The target is VapC from Alphaproteobacteria, a ribonuclease of a family known from toxin–antitoxin systems. Its binding site is mostly helical, with a hydrophobic patch bordered by charged residues and short loops.

Target sequence: MFSLDATTVVDFLRRPSPELVQRMAAAQRAGDLVICAVVLFELSYGAARKAHPTHLDRLNDFLDGGVTVLELDTADAWAAGQIRAELERNGQGIGPFDTLIAGQAKRRGLTLVTSNIREFARVPGLALEDWRA

Starting design, an 88-residue minibinder: MARRRRLSPEAEAIVAFLRLFFRLMRDPEHREAFVRGIGDEDLEEFVEYFSDEELRDALSYLSEDDRRRMMRRLDAVARRLRRRRRRR

Modelled complex:
């Protein structure tokens, strides 16, 4: 199961590499695509700010294409809070939305797919992939 | 889809995802990545869920060379699917 962050989804919808197309298509066929509800918030906000119907249409088509939106549950929130505190103690804090995304992915044993590898690599034990490479 | 009267939720998700590809191919920035990244398993789904006319229209935005290459791949895939008419 692959949890996609907003950077991966935006890259796919705007200017994907051939590898990103291949990986996304293969994971979709396998039913392996998920996003955290916080990622949906980020994508929805980003599309709404641009106020272009084409951006919303592409996002809606993507979400209808077999992507499962995972709700943020109590255990995800606890895990994210622990991660945030640990990273801040070490001077390696990441954004608060990124901690929620990472917390869910780590707690649920998901591989997080992101172009922000350097940021998310700060989270110990988080499986990461970058499909742009 | 004229050939599919009623689709399962899983099939509808596949069709929605493939329609996204058709929409994205209208954008020059997606065409090369799509052509190079799409595999034969994806093309099987295109042949399964879309008519020849729909596929021709979707590919019309590609360069002449890419369109011919893709049509040859679609033809090869279609022949393989005909040998497997009764998919499980």
């Amino acid at each position: 199961m692959f949890s996609l962050d907003a950077t991966t989804v935006v890259d796919f919808l705007r200017r994907p590499s051939p590898e990103l197309v291949q990986r996304m298509a293969a994971a979709q066929r396998a039913g392996d695509l998920v996003i955290c509800a916080v990622v949906l918030f980020e994508l929805s906000y980003g599309a709404a700010r641009k106020a272009h119907p084409t951006h919303l249409d592409r996002l809606n088509d993507f979400l209808d294409g077999g992507v499962t939106v995972l709700e943020l549950d109590t255990a995800d929130a606890w895990a994210a809070g622990q991660i945030r505190a640990e990273l801040e103690r070490n001077g390696q804090g990441i954004g608060p939305f990124d901690t929620l995304i990472a917390g869910q992915a780590k707690r649920r044993g998901l591989t997080l797919v992101t172009s922000n590898i350097r940021e998310f690599a700060r989270v110990p034990g988080l499986a990461l992939e970058d499909w742009r490479a | 889809m004229a050939r599919r009267r009623r689709l399962s939720p899983e099939a509808e998700a596949i069709v929605a995802f493939l329609r996204l590809f058709f929409r994205l191919m209208r954008d020059p920035e997606h065409r090369e990545a799509f052509v190079r990244g799409i595999g034969d398993e994806d093309l099987e789904e295109f042949v399964e869920y879309f008519s020849d006319e729909e596929l021709r229209d979707a590919l019309s935005y590609l360069s002449e060379d890419d369109r011919r290459r893709m049509m040859r791949r679609l033809d090869a895939v279609a022949r393989r699917l005909r040998r497997r008419r009764r998919r499980r």

All structures and binding effects here are computed, not measured. Every edit is to the binder, and each candidate is compared with the working design, the best so far.

Q: Binder L20, in helix 1, rests against target L13, R58, D61 and F62, and A33, in helix 2, against target P16, S17 and P18. What's the likely effect of L20→A/A33→G?

A: Likely a loss in binding. A20 reaches only target D61, and G33 just grazes its surroundings. Both edits remove nonpolar surface, so either could be responsible.

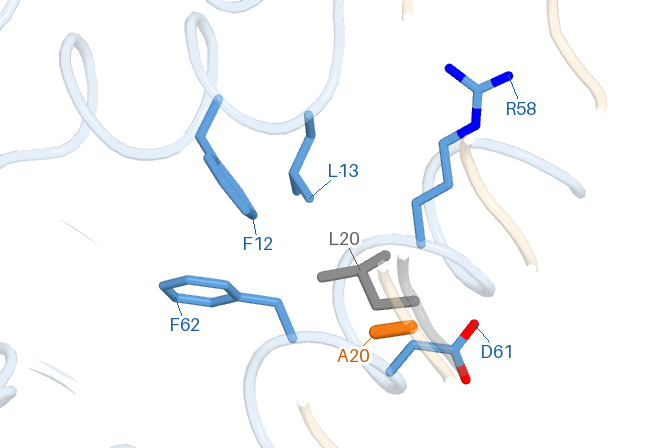
L20→A beside target L13, R58, D61 and F62, with the old side chain gray, the new one orange and target residues blue. These views use one predicted model apiece and draw its polar contacts as dashes; some don't hold up in repeat predictions, and the text doesn't count them.

Q: Binder H30 hydrogen-bonds to the backbone of target L13 and R14, R36 touches target P18, and D42 forms a salt bridge with target R29. True or false: H30→D/R36→F/D42→A changes predicted binding very little.

A: False; it deteriorates sharply, and the binder cannot be placed reliably. Aspartate cannot donate histidine's hydrogen bonds and alanine cannot form a salt bridge, which may both matter.

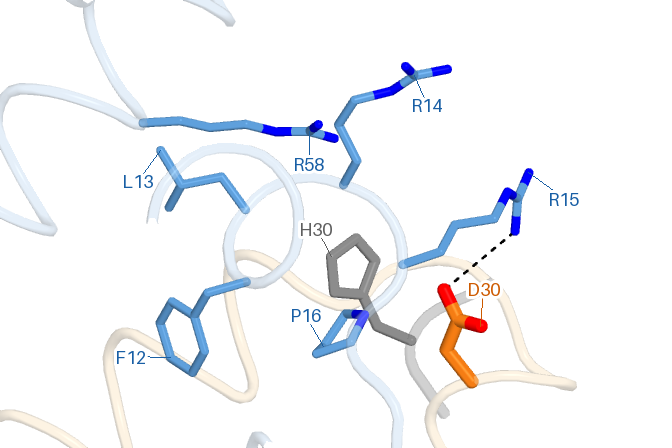
H30→D near target L13, R14 and P16.

Q: Binder R36 touches target P18, while D65, in helix 5, has no lasting target contact. Does R36→E/D65→A strengthen predicted binding?

A: Yes, and this becomes the working design. E36 still touches P18 and A65 stays off the interface. Binder L20 gains target F12 and R23 gains target D57, while F21 loses target A25. Glutamate may suit this arginine-rich site, though neither edit is isolated.

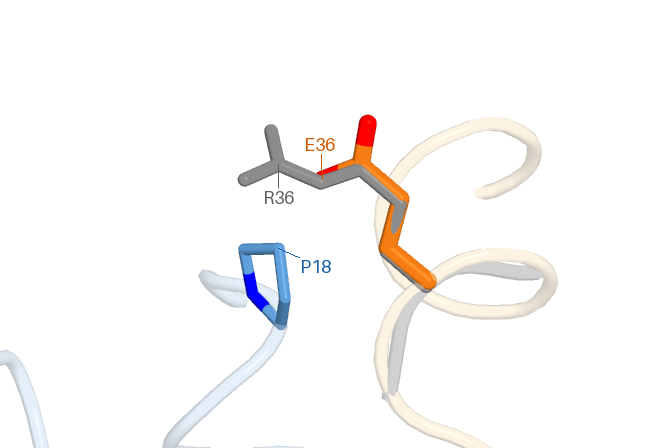
R36→E beside target P18.

Q: Binder L20 sits against target F12, L13 and F62, E29 pairs with target R15, and loop residue I38 grazes target V21. What is the expected binding outcome of L20→A/E29→A/I38→M?

A: Probably much diminished binding, with no dependable model of the complex. Shortening L20 plausibly leaves a hydrophobic gap, but the other edits may contribute.

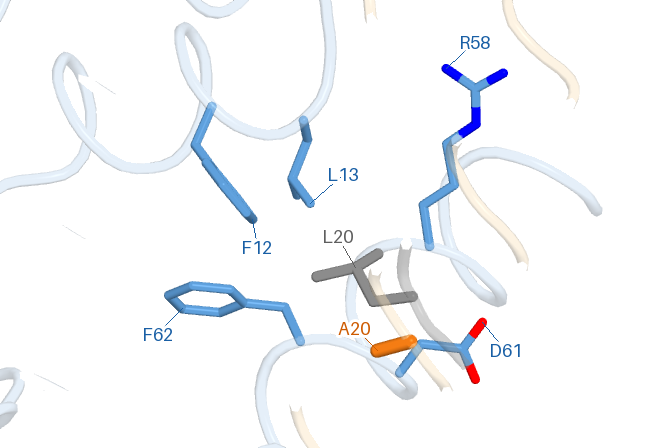
L20→A near target F12, L13 and F62.

Q: Binder L24 nestles against target F12, L13 and R58, and A33 against target P16, S17 and P18. Should L24→Y/A33→S be considered a predicted gain-of-binding variant?

A: No, it is predicted to lose heavily. Y24 hydrogen-bonds to the backbone of target F12, and S33 to that of P16, but S33 no longer rests against S17 or P18. New hydrogen bonds apparently do not repay the disturbed nonpolar fit.

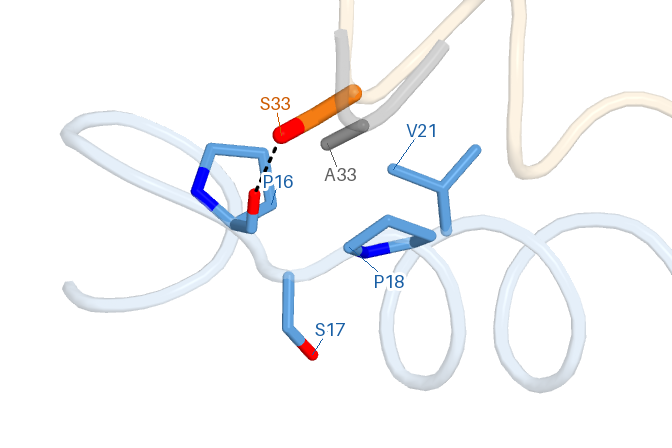
A33→S beside target P16, S17 and P18.

Q: Binder L24 touches target F12, L13 and R58, and I38 brushes target V21. Consider L24→Q/I38→L. Does it raise, lower or preserve predicted binding?

A: It lowers it greatly, leaving the binder's placement uncertain. As with tyrosine, a polar group at position 24 may be unwelcome, though reshaping I38 could also hurt.

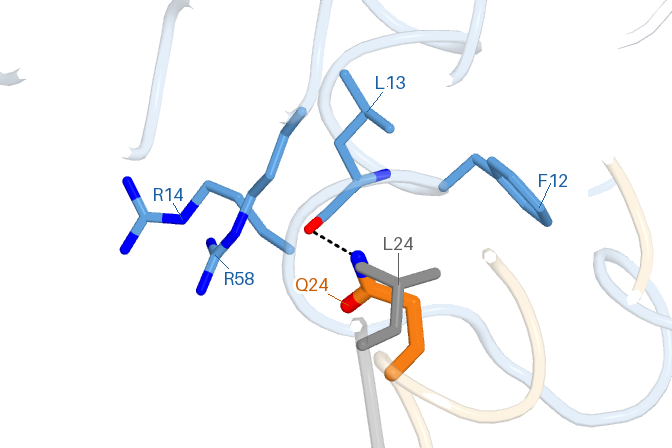
L24→Q near target F12, L13 and R58.

Q: Binder I38 lightly meets target V21, and E45, in helix 3, lies against target R29. What's the likely effect of I38→M/E45→Q?

A: Likely a large loss in binding. The new residues make the same contacts, so these don't explain it. Removing negative charge beside R29, or altering the binder's own packing, is a possible cause.

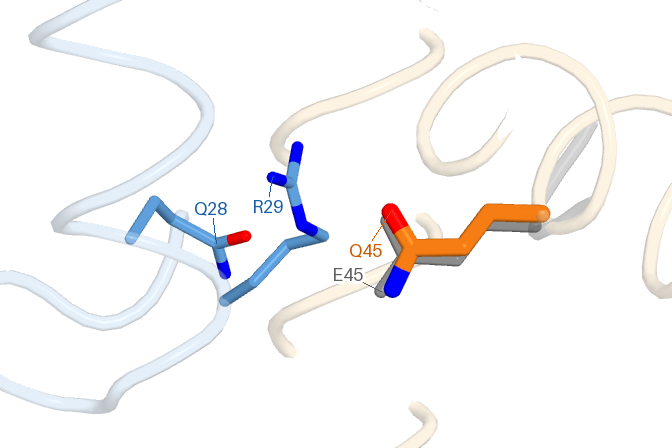
E45→Q beside target Q28 and R29.

Q: Binder I14 grazes target Q28, L20 meets the target's F12, L13 and F62, and G37 skims target P18, V21 and Q22. True or false: I14→A/L20→I/G37→A changes predicted binding very little.

A: False; it falls steeply, and no trustworthy arrangement emerges. Isoleucine branches closer to the backbone than leucine and may fit poorly, while position 37 may lack room for a methyl group.

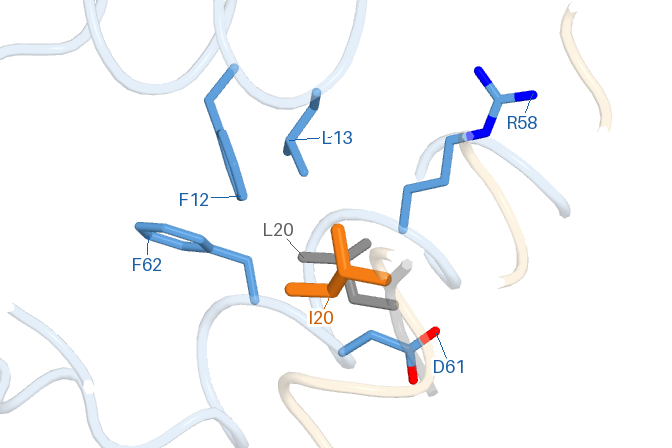
L20→I near target F12, L13 and F62.

Q: Binder E29 forms a salt bridge with target R15, and G37 lies near target P18, V21 and Q22. Does E29→W/G37→V strengthen predicted binding?

A: No, it gets much weaker, with no reliable docking. Valine may crowd the target where glycine allows a close approach, although tryptophan's share is unknown.

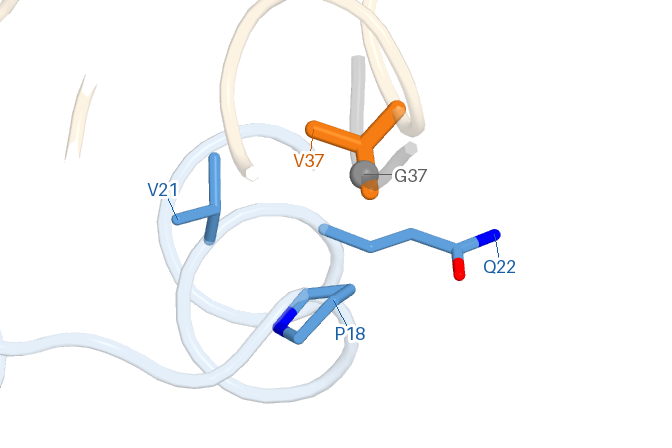
G37→V near target P18, V21 and Q22.

Q: Binder L20 contacts target F12, L13, R58, D61 and F62, and E45 contacts target R29. What is the expected binding outcome of L20→V/E45→A?

A: Probably far poorer binding, and the model cannot settle the binder's position. Valine may be too short for the patch, and alanine removes charge near R29.

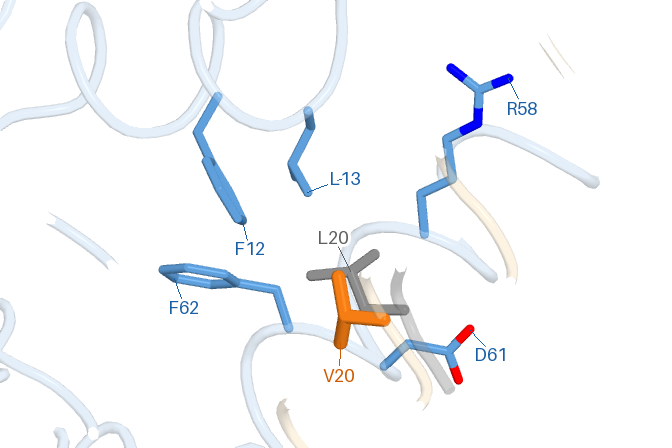
L20→V near target F12, L13 and F62.

Q: Binder I14 brushes target Q28, R23 forms salt bridges with target D57 and D61, and E29 forms one with target R15. Should I14→T/R23→K/E29→A be considered a predicted gain-of-binding variant?

A: Yes, it gains, and the working design adopts all three edits. T14 hydrogen-bonds to Q28, K23 keeps the D61 bridge, and A29 only skims R15 and its neighbors. Threonine's hydroxyl may supply the benefit, though it is not tested alone. The bridges to D57 and R15 appear dispensable.

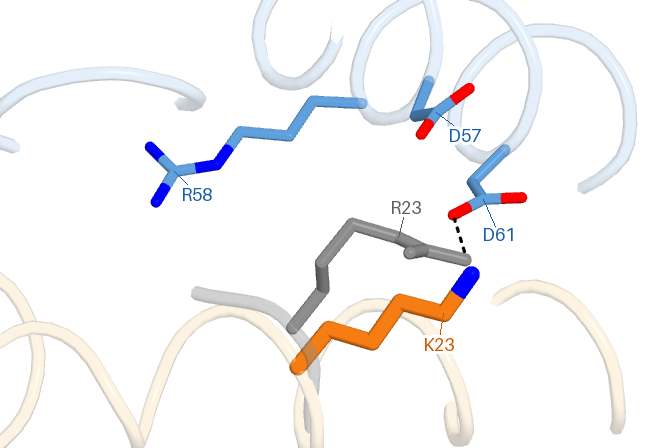
R23→K beside target D57, R58 and D61.

Q: Binder F17 lies among target F12, M24, A25, Q28 and G65, A33 meets target P16, S17 and P18, and E45 meets target R29. Consider F17→A/A33→E/E45→I. Does it raise, lower or preserve predicted binding?

A: It lowers it sharply, and no credible complex results. Losing the aromatic ring probably empties a hydrophobic hollow, while crowding at 33 and lost charge at 45 could add to the cost.

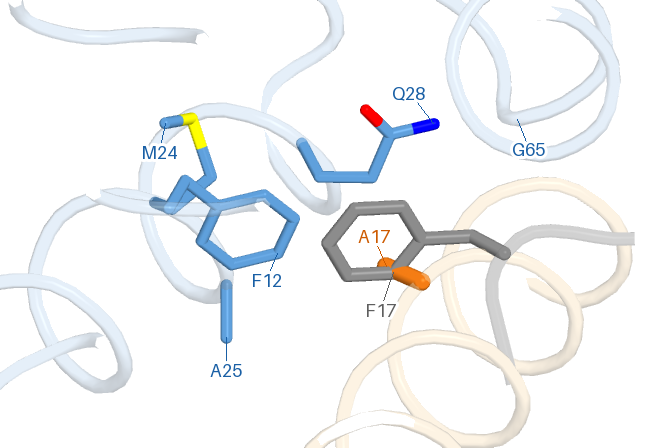
F17→A near target F12, M24, A25 and Q28.

Q: Binder F17 touches target F12, M24, A25, Q28 and G65, L20 touches target L13, D61 and F62, and A29 skims target R15. What's the likely effect of F17→N/L20→Y/A29→W?

A: Likely a major loss in binding. Y20 reaches target F12 and G65, and W29 leans on R15, but N17 only grazes Q28 and G65, and binder T14 loses its hydrogen bond. Added bulk elsewhere seemingly cannot replace F17.

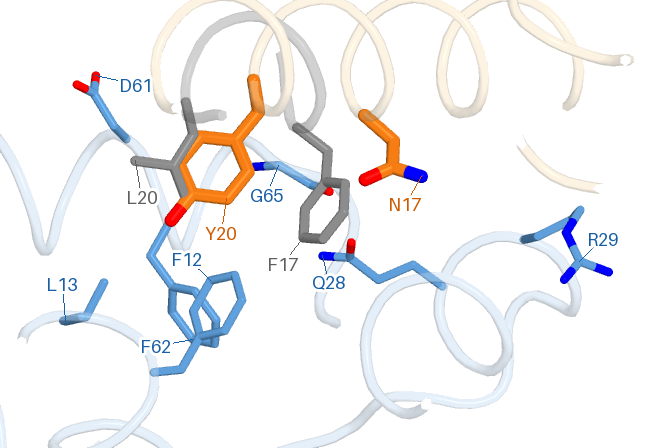
L20→Y and F17→N near target F12, Q28, D61, F62 and G65.

Q: Neither binder E10, in helix 1, nor binder A58, in helix 4, touches the target steadily. True or false: E10→Q/A58→G changes predicted binding very little.

A: False; it improves, and both edits join the working design. Neither new residue makes a lasting target contact. Binder A29 gains target R15 and H30 gains target L13, while L20 loses L13 and F21 loses target A25. Any effect is presumably indirect, and the contacts leave it unexplained.

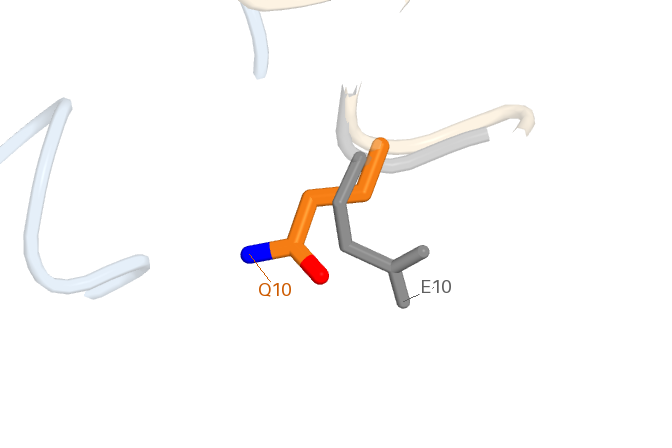
E10→Q, with no target residue close enough to be drawn.

Q: Binder L20 now rests against target D61 and F62, while E32 has no steady partner on the target. Does L20→F/E32→R strengthen predicted binding?

A: No, it stays about the same, so the working design stands. F20 adds target L13 and R58, and R32 remains unengaged. Position 20 seems to accept a large hydrophobic ring, but extra contacts need not bring a gain.

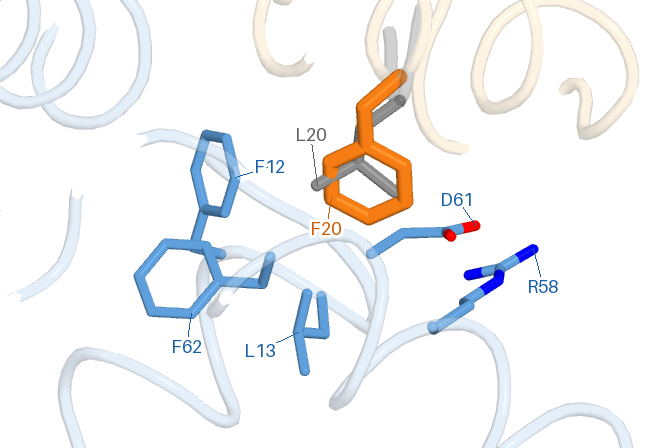
L20→F beside target L13, R58, D61 and F62.

Q: Binder K23 forms a salt bridge with target D61, and E41 with target R29. What is the expected binding outcome of K23→M/E41→L?

A: Probably greatly diminished binding. M23 just brushes target R58 and D61, and L41 touches R29 without a charge to pair with it. Binder D27 also loses its bridge to R58, and H30 its hydrogen bond to target L13. Nonpolar side chains appear to be poor substitutes at these charged edges.

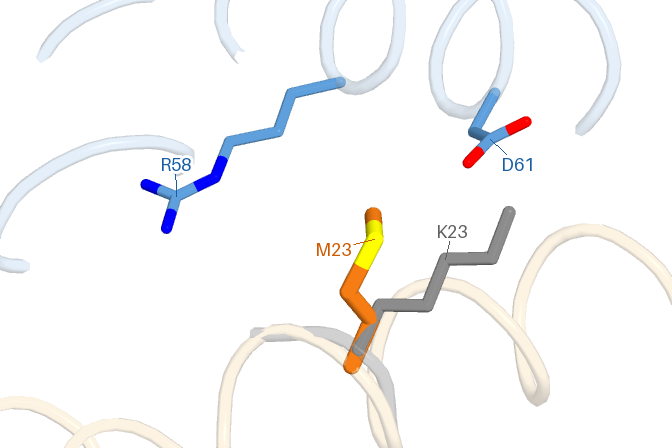
K23→M beside target R58 and D61.

The best design overall carries E10→Q/I14→T/R23→K/E29→A/R36→E/A58→G/D65→A. It is predicted to bind far better than the start, with a confidently modelled interface.

Final sequence: MARRRRLSPQAEATVAFLRLFFKLMRDPAHREAFVEGIGDEDLEEFVEYFSDEELRDGLSYLSEADRRRMMRRLDAVARRLRRRRRRR

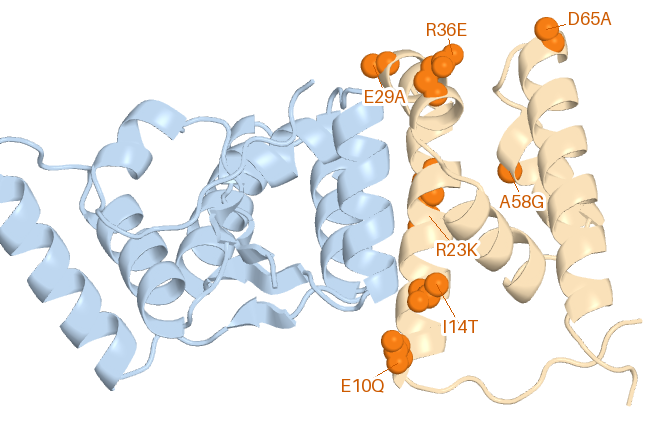
The final complex, with the target pale blue, the binder pale orange and side chains that differ from the start as orange spheres.

Since edits always come in groups, advice on single positions is inference. The predictions favor a hydrophobic face on binder helix 1: F17 against target F12 and M24, F21 against F12 and V21, leucine or phenylalanine at 20 against F62, and L24 against L13. Helix 2 seems best served by H30 bonding to the target backbone and by small A33 and G37 near target P18.

Around this core, they favor binder T14 for target Q28, a positive residue at 23 for target D61, and acidic residues at 27 for target R58 and at 41, 42 and 45 for target R29. They argue against shrinking binder positions 17 or 20, putting polar groups at 24, enlarging 33 or 37, replacing I38, or stripping the charges that face target D61 and R29.